# Changes to a minibinder against the toxin RelE

The target is the bacterial addiction module toxin RelE.

Target sequence: MRKRTIVFYKEYFQDFFSQQRDKVKDKIIWTLQLIEEIDRVPETYLKHIESTNGLYEIRVQAGSDIFRIFCFFDEGRLIVIANGFQKKTQKTPKKEIERALKIKEEYESEK

Starting binder sequence: EEEIEKLEKEIVELTEAIIVYIEKYKEALKNGSGGKGSLSASTYRKIIKEMIKDLPDLKEELIEKLEEQ

This is the structural model for those sequences.
């Protein structure tokens, strides 16, 4: 039994995903499947972004490549709303968070 | 400093999750799949293997943060 359903909003995630190497794609897919299937997801893989109203990041590392994929919960579904990004550090840049929040706002205005 | 504490808690959390899934794997081997809400033994095994592979990355991040002090 799945614990969560993942939904992709528009093309944001697909555009990012299509550009990645196969090893990165495999790790992303595994991480998404883990989030769908297990009851308590460790913060290693899914974490609330502090100081935001319900924005989460899916956290993926494949070797030295670090990716974050923004999402939020809506009526028991996990809505993936922003392209992931590769970063040099573990810290998520503020402007990426702000971009994700604008996309969340876009989603909420269309409901 | 607060980041170090958060990383330490994250490492403990992942370690505890690995232990939980080891126990689920053992139960799946004894009972086979078929329980409502349970996963197959092979799925549990893959979850354990991938979580174990991710743990060194967290430990390396902790070491980097300690070296920045």
């Amino acid at each position: 039994m799945r614990k969560r359903t993942i939904v992709f909003y528009k093309e944001y995630f697909q555009d990012f995903f299509s550009q990645q190497r196969d090893k990165v794609k495999d790790k992303i897919i595994w991480t998404l499947q883990l989030i769908e299937e297990i009851d308590r997801v460790p913060e290693t893989y899914l974490k609330h972004i502090e100081s935001t109203n319900g924005l989460y990041e899916i956290r993926v590392q494949a070797g030295s490549d670090i990716f974050r994929i923004f999402c939020f919960f809506d009526e028991g579904r996990l809505i993936v709303i922003a392209n992931g990004f590769q970063k040099k550090t573990q810290k998520t840049p503020k402007k990426e968070i702000e971009r994700a929040l604008k996309i969340k706002e876009e989603y909420e205005s269309e409901k | 400093e607060e980041e170090i504490e958060k990383l330490e808690k994250e490492i403990v959390e992942l370690t505890e999750a690995i232990i939980v899934y080891i126990e689920k794997y053992k139960e799946a081997l004894k009972n086979g799949s078929g329980g409502k809400g349970s996963l197959s033994a092979s799925t549990y095994r893959k979850i354990i293997k991938e979580m174990i592979k991710d743990l060194p990355d967290l430990k390396e991040e902790l070491i980097e943060k300690l070296e920045e002090q």

Every structure and every effect on binding described here is computed, not measured, and rests on a model's assessment of the interface.

## Glu50Ser

With the starting binder as the parent sequence, what does Glu50Ser do?

Predicted affinity decreases. Glu50, in the binder's second helix, forms a salt bridge with target Lys27 and lies against target Trp30. Serine is short and uncharged, so losing the bridge may be the cost, but the mutant cannot be placed reliably on the target.

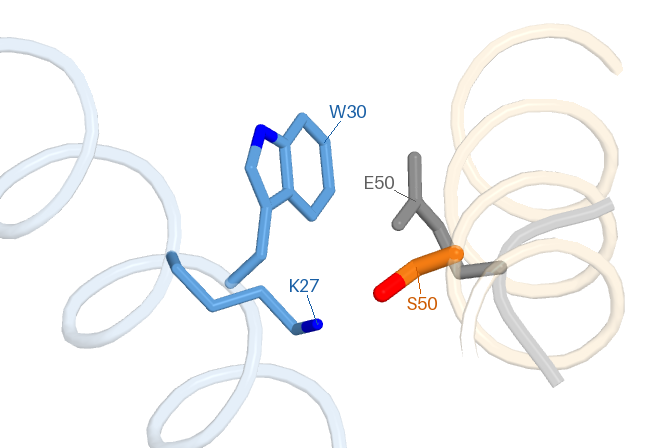
Glu50Ser near target Lys27 and Trp30, with the old side chain gray, the new one orange and target residues blue. In every panel, a dashed line is a polar contact in that particular model; the text follows the consensus of the predictions, so the two can differ.

## Glu10Ser, Leu14Met, Leu39Lys and Ile47His

How does the binder fare with Glu10Ser, Leu14Met, Leu39Lys and Ile47His?

It greatly underperforms in silico, and its position is uncertain. In the parent sequence, Glu10 bonds with target Thr44 and Arg59, Leu14 rests on target Pro42 and Thr44, Leu39 grazes target Glu37, and Ile47 meets target Leu34. A polar histidine may suit that leucine poorly, though any of the changes could be responsible.

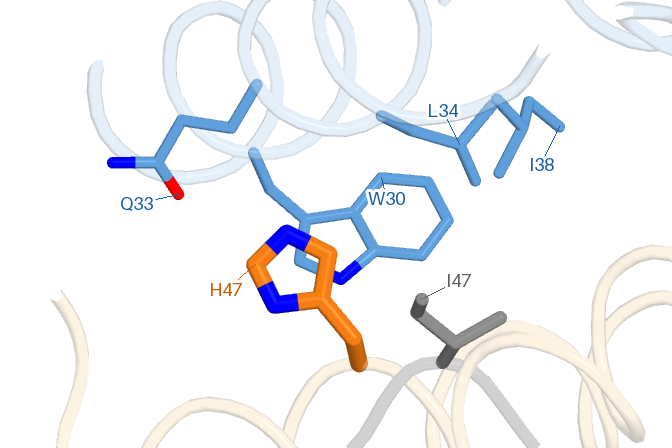
Ile47His with target Trp30, Gln33, Leu34 and Ile38.

## Glu10Thr

What follows from Glu10Thr alone, in the first helix?

This mutant is predicted to bind more weakly, with no dependable placement. Glu10 makes a hydrogen bond to the backbone of target Thr44 and a salt bridge with target Arg59. Threonine cannot keep the bridge and presumably offers little in exchange.

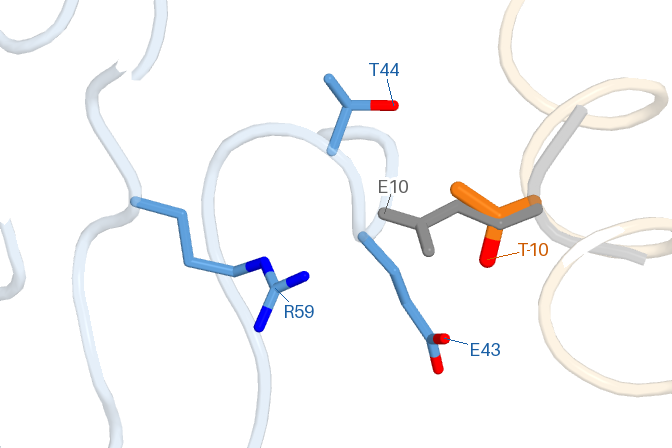
Glu10Thr beside target Glu43, Thr44 and Arg59.

## Glu10Leu

And what about Glu10Leu?

Predicted affinity increases greatly. Leu10 gives up the bonds to target Thr44 and Arg59 and settles against target Glu43. Removing a negative charge near that glutamate may help, but threonine does that too, so leucine's longer nonpolar side chain and stronger preference for helices probably matter. This mutant becomes the parent sequence.

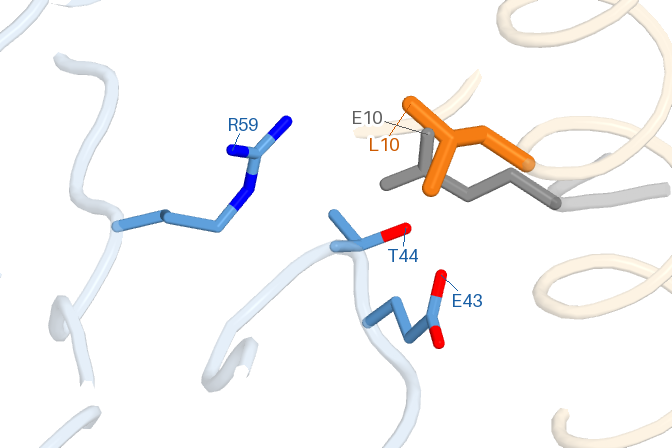
Glu10Leu beside target Glu43, Thr44 and Arg59.

## Tyr21Met, Lys53Asp, Glu61Gln and Leu66Ile

What happens when Tyr21Met, Lys53Asp, Glu61Gln and Leu66Ile are added?

The mutant is predicted to bind more tightly and becomes the parent sequence. In the first helix, Tyr21 touches target Ile38, whereas the flexible Met21 also reaches target Leu34. Gln61 drops a hydrogen bond to target Gln90, and binder positions 53 and 66 have no lasting contacts.

The binder also shifts. Its Ala17 meets target Pro42, while its Lys24 and Tyr44 bond with target Glu37. Binder Lys46, Glu50 and Met51 lose their links to target Trp30, Lys27 and Pro42, respectively. Methionine may fit the hydrophobic patch better, but its contribution is not isolated.

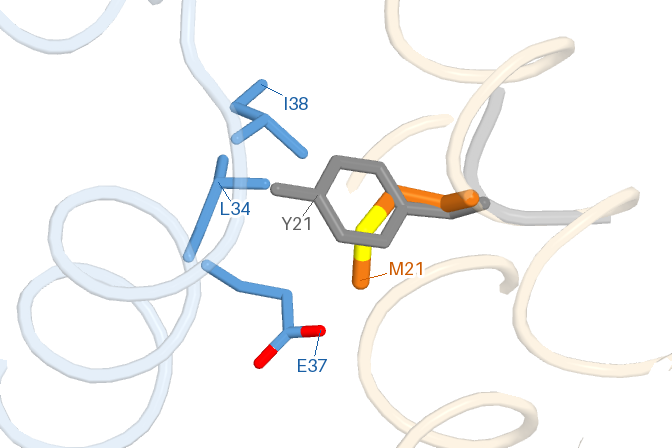
Tyr21Met with target Leu34, Glu37 and Ile38, the old binder overlaid on the new pose.

## Glu13Leu, Leu39Phe and Leu58Met

How do Glu13Leu, Leu39Phe and Leu58Met affect the design?

By the model, it is much less likely to bind, and no trustworthy complex emerges. Binder Glu13 sits on target Pro42 and hydrogen-bonds to the backbone of target Glu43, despite their like charges. Leucine cannot make that bond, which may explain the result. However, Leu39 against target Glu37 and Leu58 near target Thr44 are replaced too.

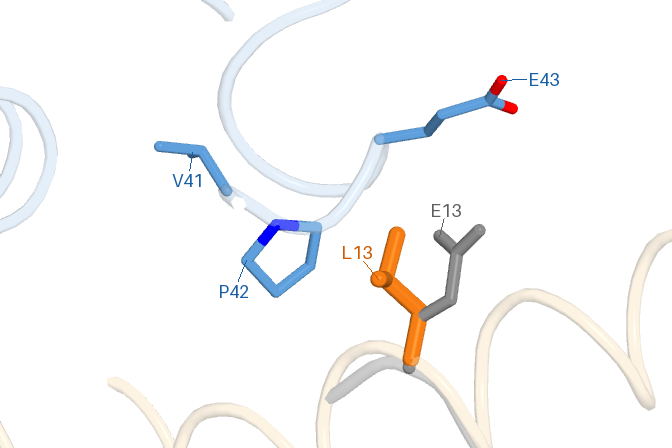
Glu13Leu with target Val41, Pro42 and Glu43, the mutant overlaid on the earlier design's pose.

## Gly37Met

Does Gly37Met, in the binder's loop, make a difference?

Predicted affinity is about the same. The glycine only brushes target Glu37, and the methionine finds no regular partner, so the added side chain seems to go unused. The parent sequence is kept.

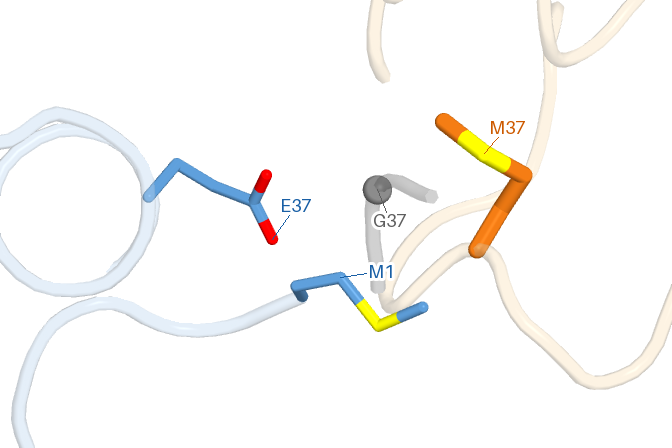
Gly37Met near target Met1 and Glu37.

## Leu10Phe, Val20Ile, Lys36Gln and Leu58Phe

What comes of combining Leu10Phe, Val20Ile, Lys36Gln and Leu58Phe?

Predicted affinity is much lower. Phe10 still lies against target Glu43, and Ile20 still skims target Ile38. Gln36 gains a backbone hydrogen bond with target Met1, and Phe58 rests on target Thr44. Binder Lys6 approaches the like-charged target Lys47, but the contacts do not explain so large a decline.

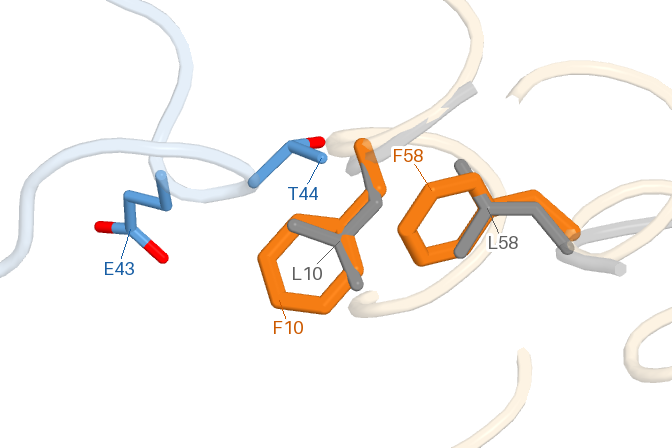
Leu10Phe and Leu58Phe with target Glu43 and Thr44.

## Lys36Met, Tyr44Arg and Asp54Met

Where do Lys36Met, Tyr44Arg and Asp54Met leave the binder?

It is predicted to bind far more weakly, and its placement is unresolved. Lys36 hardly reaches target Met1, but in the second helix Tyr44 hydrogen-bonds to target Glu37, and Asp54 pairs with target Lys27 and hydrogen-bonds to target Tyr45. Methionine cannot reproduce the aspartate's bonds, a plausible cause that is not tested alone.

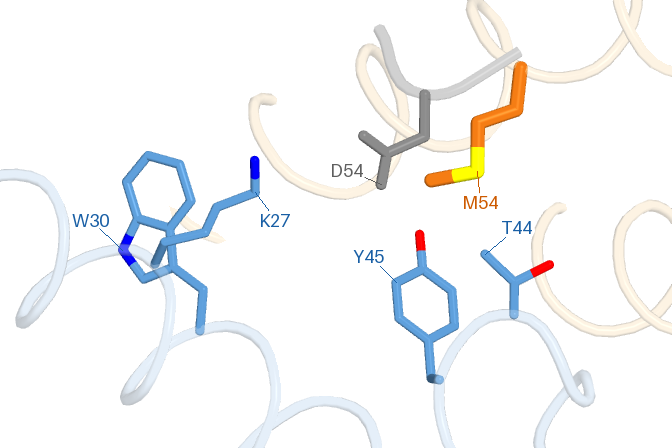
Asp54Met among target Lys27, Trp30, Thr44 and Tyr45.

## Glu50Lys

What does reversing a charge with Glu50Lys do?

Predicted affinity decreases sharply. In this parent sequence, Glu50 lies near the like-charged target Asp26, so lysine might look attractive. Lys50 keeps the contact with target Trp30 but forms no salt bridge, and binder Lys46 loses its own bridge to target Asp26. Two lysines a helical turn apart may interfere with each other.

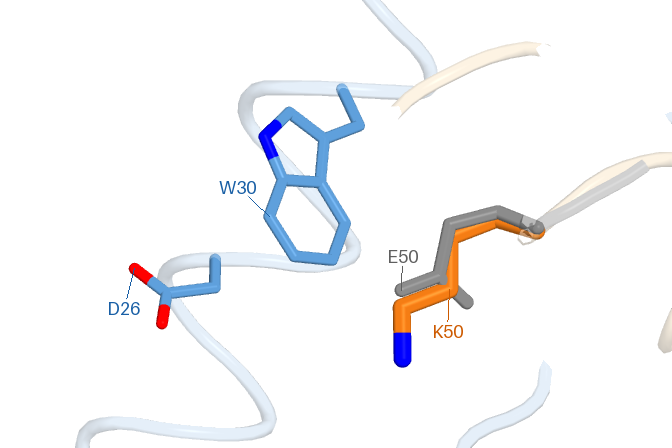
Glu50Lys beside target Asp26 and Trp30.

## Glu8Lys, Met21Phe and Glu50Ser

How does a mutant with Glu8Lys, Met21Phe and Glu50Ser compare?

It roughly matches the parent sequence in silico and is not carried forward. Lys8 has no persistent contact. Phe21 keeps target Leu34 and Ile38 and adds target Glu37, while binder Val20 also meets that isoleucine. Ser50 touches target Lys27 in place of Trp30, and binder Lys46 trades its bridge to target Asp26 for contact with that tryptophan. Gains and losses may cancel.

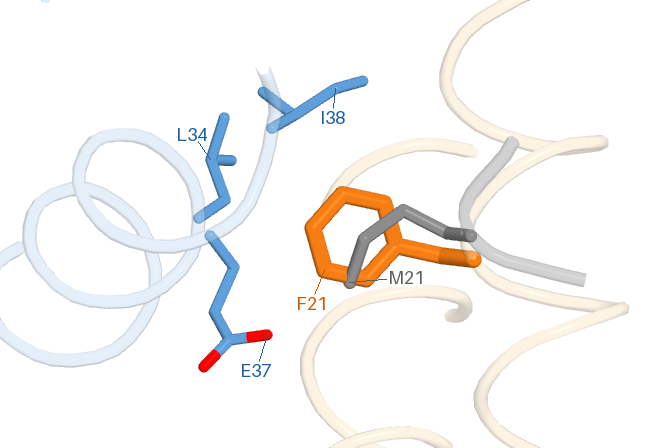
Met21Phe with target Leu34, Glu37 and Ile38.

## Val12Lys

What is the effect of Val12Lys in the first helix?

Predicted affinity is essentially unchanged, so the parent sequence stays. Neither side chain engages the target consistently, which probably explains the tolerance. The salt bridge between binder Asp54 and target Lys27 disappears without an evident penalty.

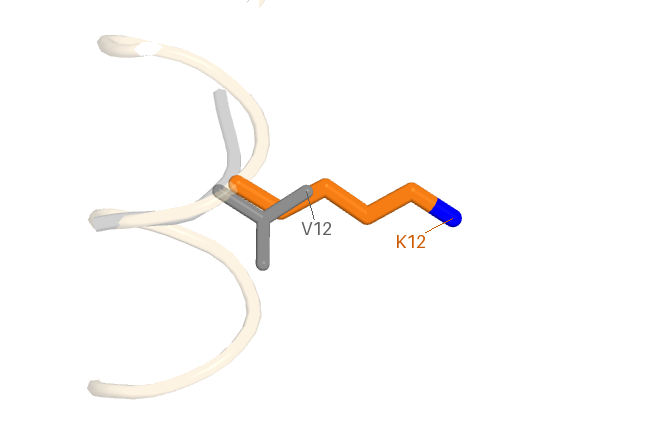
Val12Lys, with no target residue near enough to draw.

## Leu10Val, Ala17Leu and Met51Ile

What if hydrophobic residues are exchanged through Leu10Val, Ala17Leu and Met51Ile?

The mutant underperforms by a wide margin in silico. Ala17 touches only target Pro42, while Leu17 also reaches target Leu34, Ile38 and Tyr45. But Val10 leaves target Glu43, and Ile51 loses target Leu34 and scarcely meets target Tyr45. Binder Glu13 loses its hydrogen bond, and binder Ile47 parts from target Leu34. Leu17 may crowd out other contacts, or the β-branched replacements may lack reach.

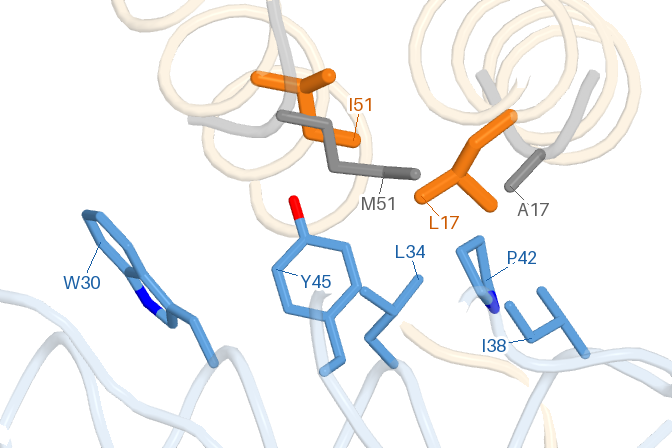
Ala17Leu and Met51Ile with target Trp30, Leu34, Ile38, Pro42 and Tyr45.

## Lys24Phe, Ser33Asp, Lys36Gly and Ser38Gly

How does Lys24Phe fare alongside the loop changes Ser33Asp, Lys36Gly and Ser38Gly?

Predicted affinity is lower. Phe24 lies against target Glu37 and Ile38, but that glutamate loses both its salt bridge from binder Lys24 and its hydrogen bond from binder Ser38. Binder Asp33 and Gly36 have no stable contacts, and Ile47 leaves target Leu34. The lost polar bonds or a floppier loop could be responsible.

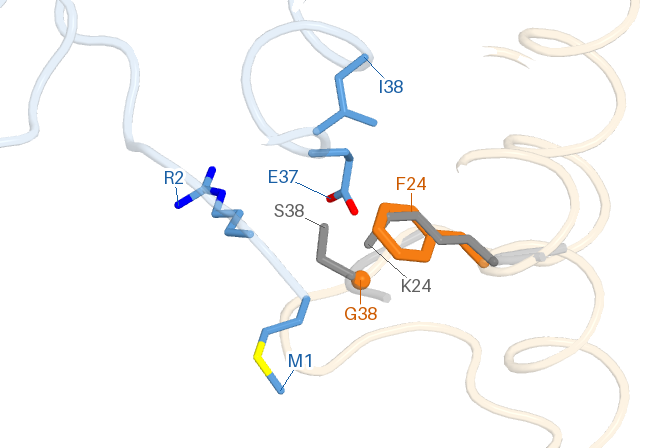
Lys24Phe and Ser38Gly near target Met1, Arg2, Glu37 and Ile38.

## Lys24Asn, Ser38Tyr and Lys46Asn

What do Lys24Asn, Ser38Tyr and Lys46Asn do together?

The mutant is less likely to bind, by the model. At target Glu37, Asn24 replaces a salt bridge with a hydrogen bond, and Tyr38 loses the serine's bond. Asn46 touches target Trp30 instead of bridging to target Asp26. Binder Glu50 regains target Lys27, while binder Met21 leaves target Leu34. A looser hold on target Glu37 may contribute.

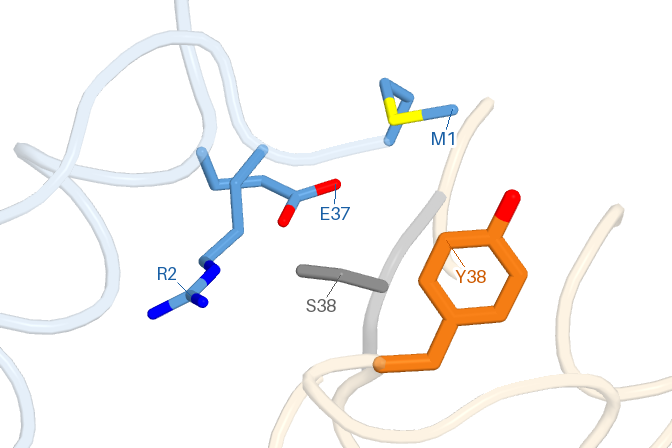
Ser38Tyr near target Met1, Arg2 and Glu37.

## Lys26Glu, Lys36Asn, Ser38Gly and Lys46Leu

How does the binder respond to Lys26Glu, Lys36Asn, Ser38Gly and Lys46Leu?

It underperforms in silico. Binder position 26 still has no regular partner, and Asn36 only grazes target Met1, as the lysine does. Gly38 loses the hydrogen bond to target Glu37, and Leu46 loses the bridge to target Asp26 without finding a substitute. These losses seem the likelier causes, though neither is isolated.

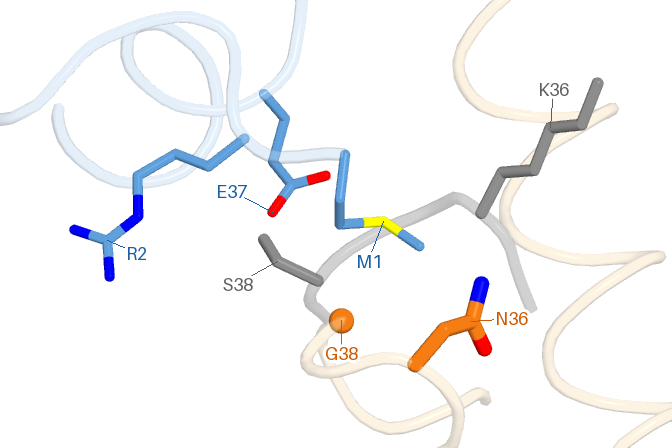
Ser38Gly and Lys36Asn near target Met1, Arg2 and Glu37.

## Lys24Phe

What does Lys24Phe do by itself?

Predicted affinity holds about level, and the parent sequence is retained. Phe24, late in the first helix, loses the salt bridge to target Glu37 but still leans on that residue. The bridge therefore looks dispensable, and the earlier decline with Phe24 probably involves the loop changes.

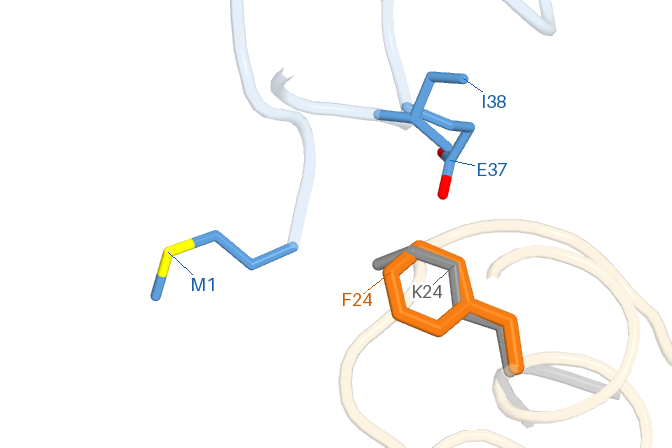
Lys24Phe with target Met1, Glu37 and Ile38.

## Lys9Arg, Glu50Ser and Glu67Ala

What results from Lys9Arg, Glu50Ser and Glu67Ala?

Predicted affinity is higher, and all three changes are kept. Arg9 preserves the salt bridge to target Glu43, and position 67 stays clear of the interface. Ser50 remains on target Trp30 and removes a negative charge near target Asp26. Binder Lys46 moves from that aspartate to the tryptophan, binder Glu13 no longer crowds the charge of target Glu43, and binder Met21 leaves target Leu34.

Reduced repulsion is a plausible explanation, but no single change can be credited. Glu50Ser may be costly in the starting binder because Glu50 bridges to target Lys27 there, a bond already absent here.

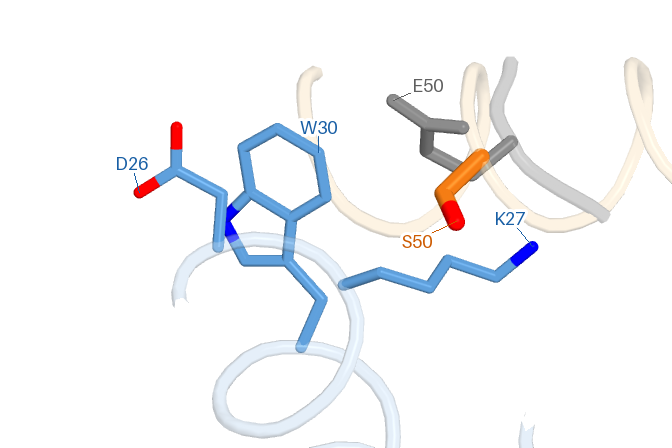
Glu50Ser beside target Asp26, Lys27 and Trp30.

## The resulting design

Which design comes out best overall?

It is the mutant carrying Lys9Arg, Glu10Leu, Tyr21Met, Glu50Ser, Lys53Asp, Glu61Gln, Leu66Ile and Glu67Ala. Its predicted affinity is far higher than the starting binder's, and its interface is modelled with confidence.

Final binder sequence: EEEIEKLERLIVELTEAIIVMIEKYKEALKNGSGGKGSLSASTYRKIIKSMIDDLPDLKEQLIEKIAEQ

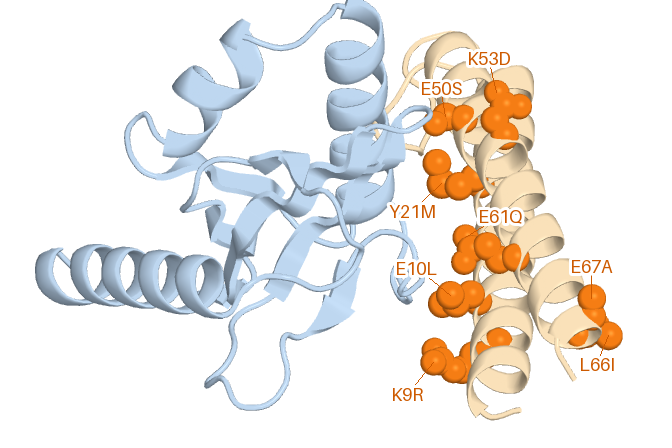
The whole final complex, with the target pale blue, the binder pale orange and side chains that differ from the start as orange spheres.

## What RelE wants from a binder

What do the predictions favor?

They favor moderately sized nonpolar side chains over target Leu34, Ile38, Pro42 and Tyr45, supplied by binder Leu14, Ala17, Val20, Met21, Ile47 and Met51. The clearest single preference is leucine at binder position 10, against target Glu43. That glutamate also takes a salt bridge from a basic residue at position 9 and a backbone hydrogen bond from binder Glu13.

Around this core, the predictions favor hydroxyl groups at binder Ser38 and Tyr44 for target Glu37, and binder Asp54 facing target Lys27 and Tyr45, although these positions are only changed in combinations. Binder Lys46, Ile47 and Ser50 cover target Trp30, and the small neutral residue at 50 appears suitable once its salt bridge is gone. Binder positions 12, 24 and 37 tolerate the single changes tried.

The predictions argue against threonine at binder position 10 and lysine at 50. Less directly, they discourage removing the hydrogen bonds made by positions 13, 38, 44 and 54, putting a polar residue at 47, or adding bulk at 17 and 58, where extra contacts come with much lower predicted affinity.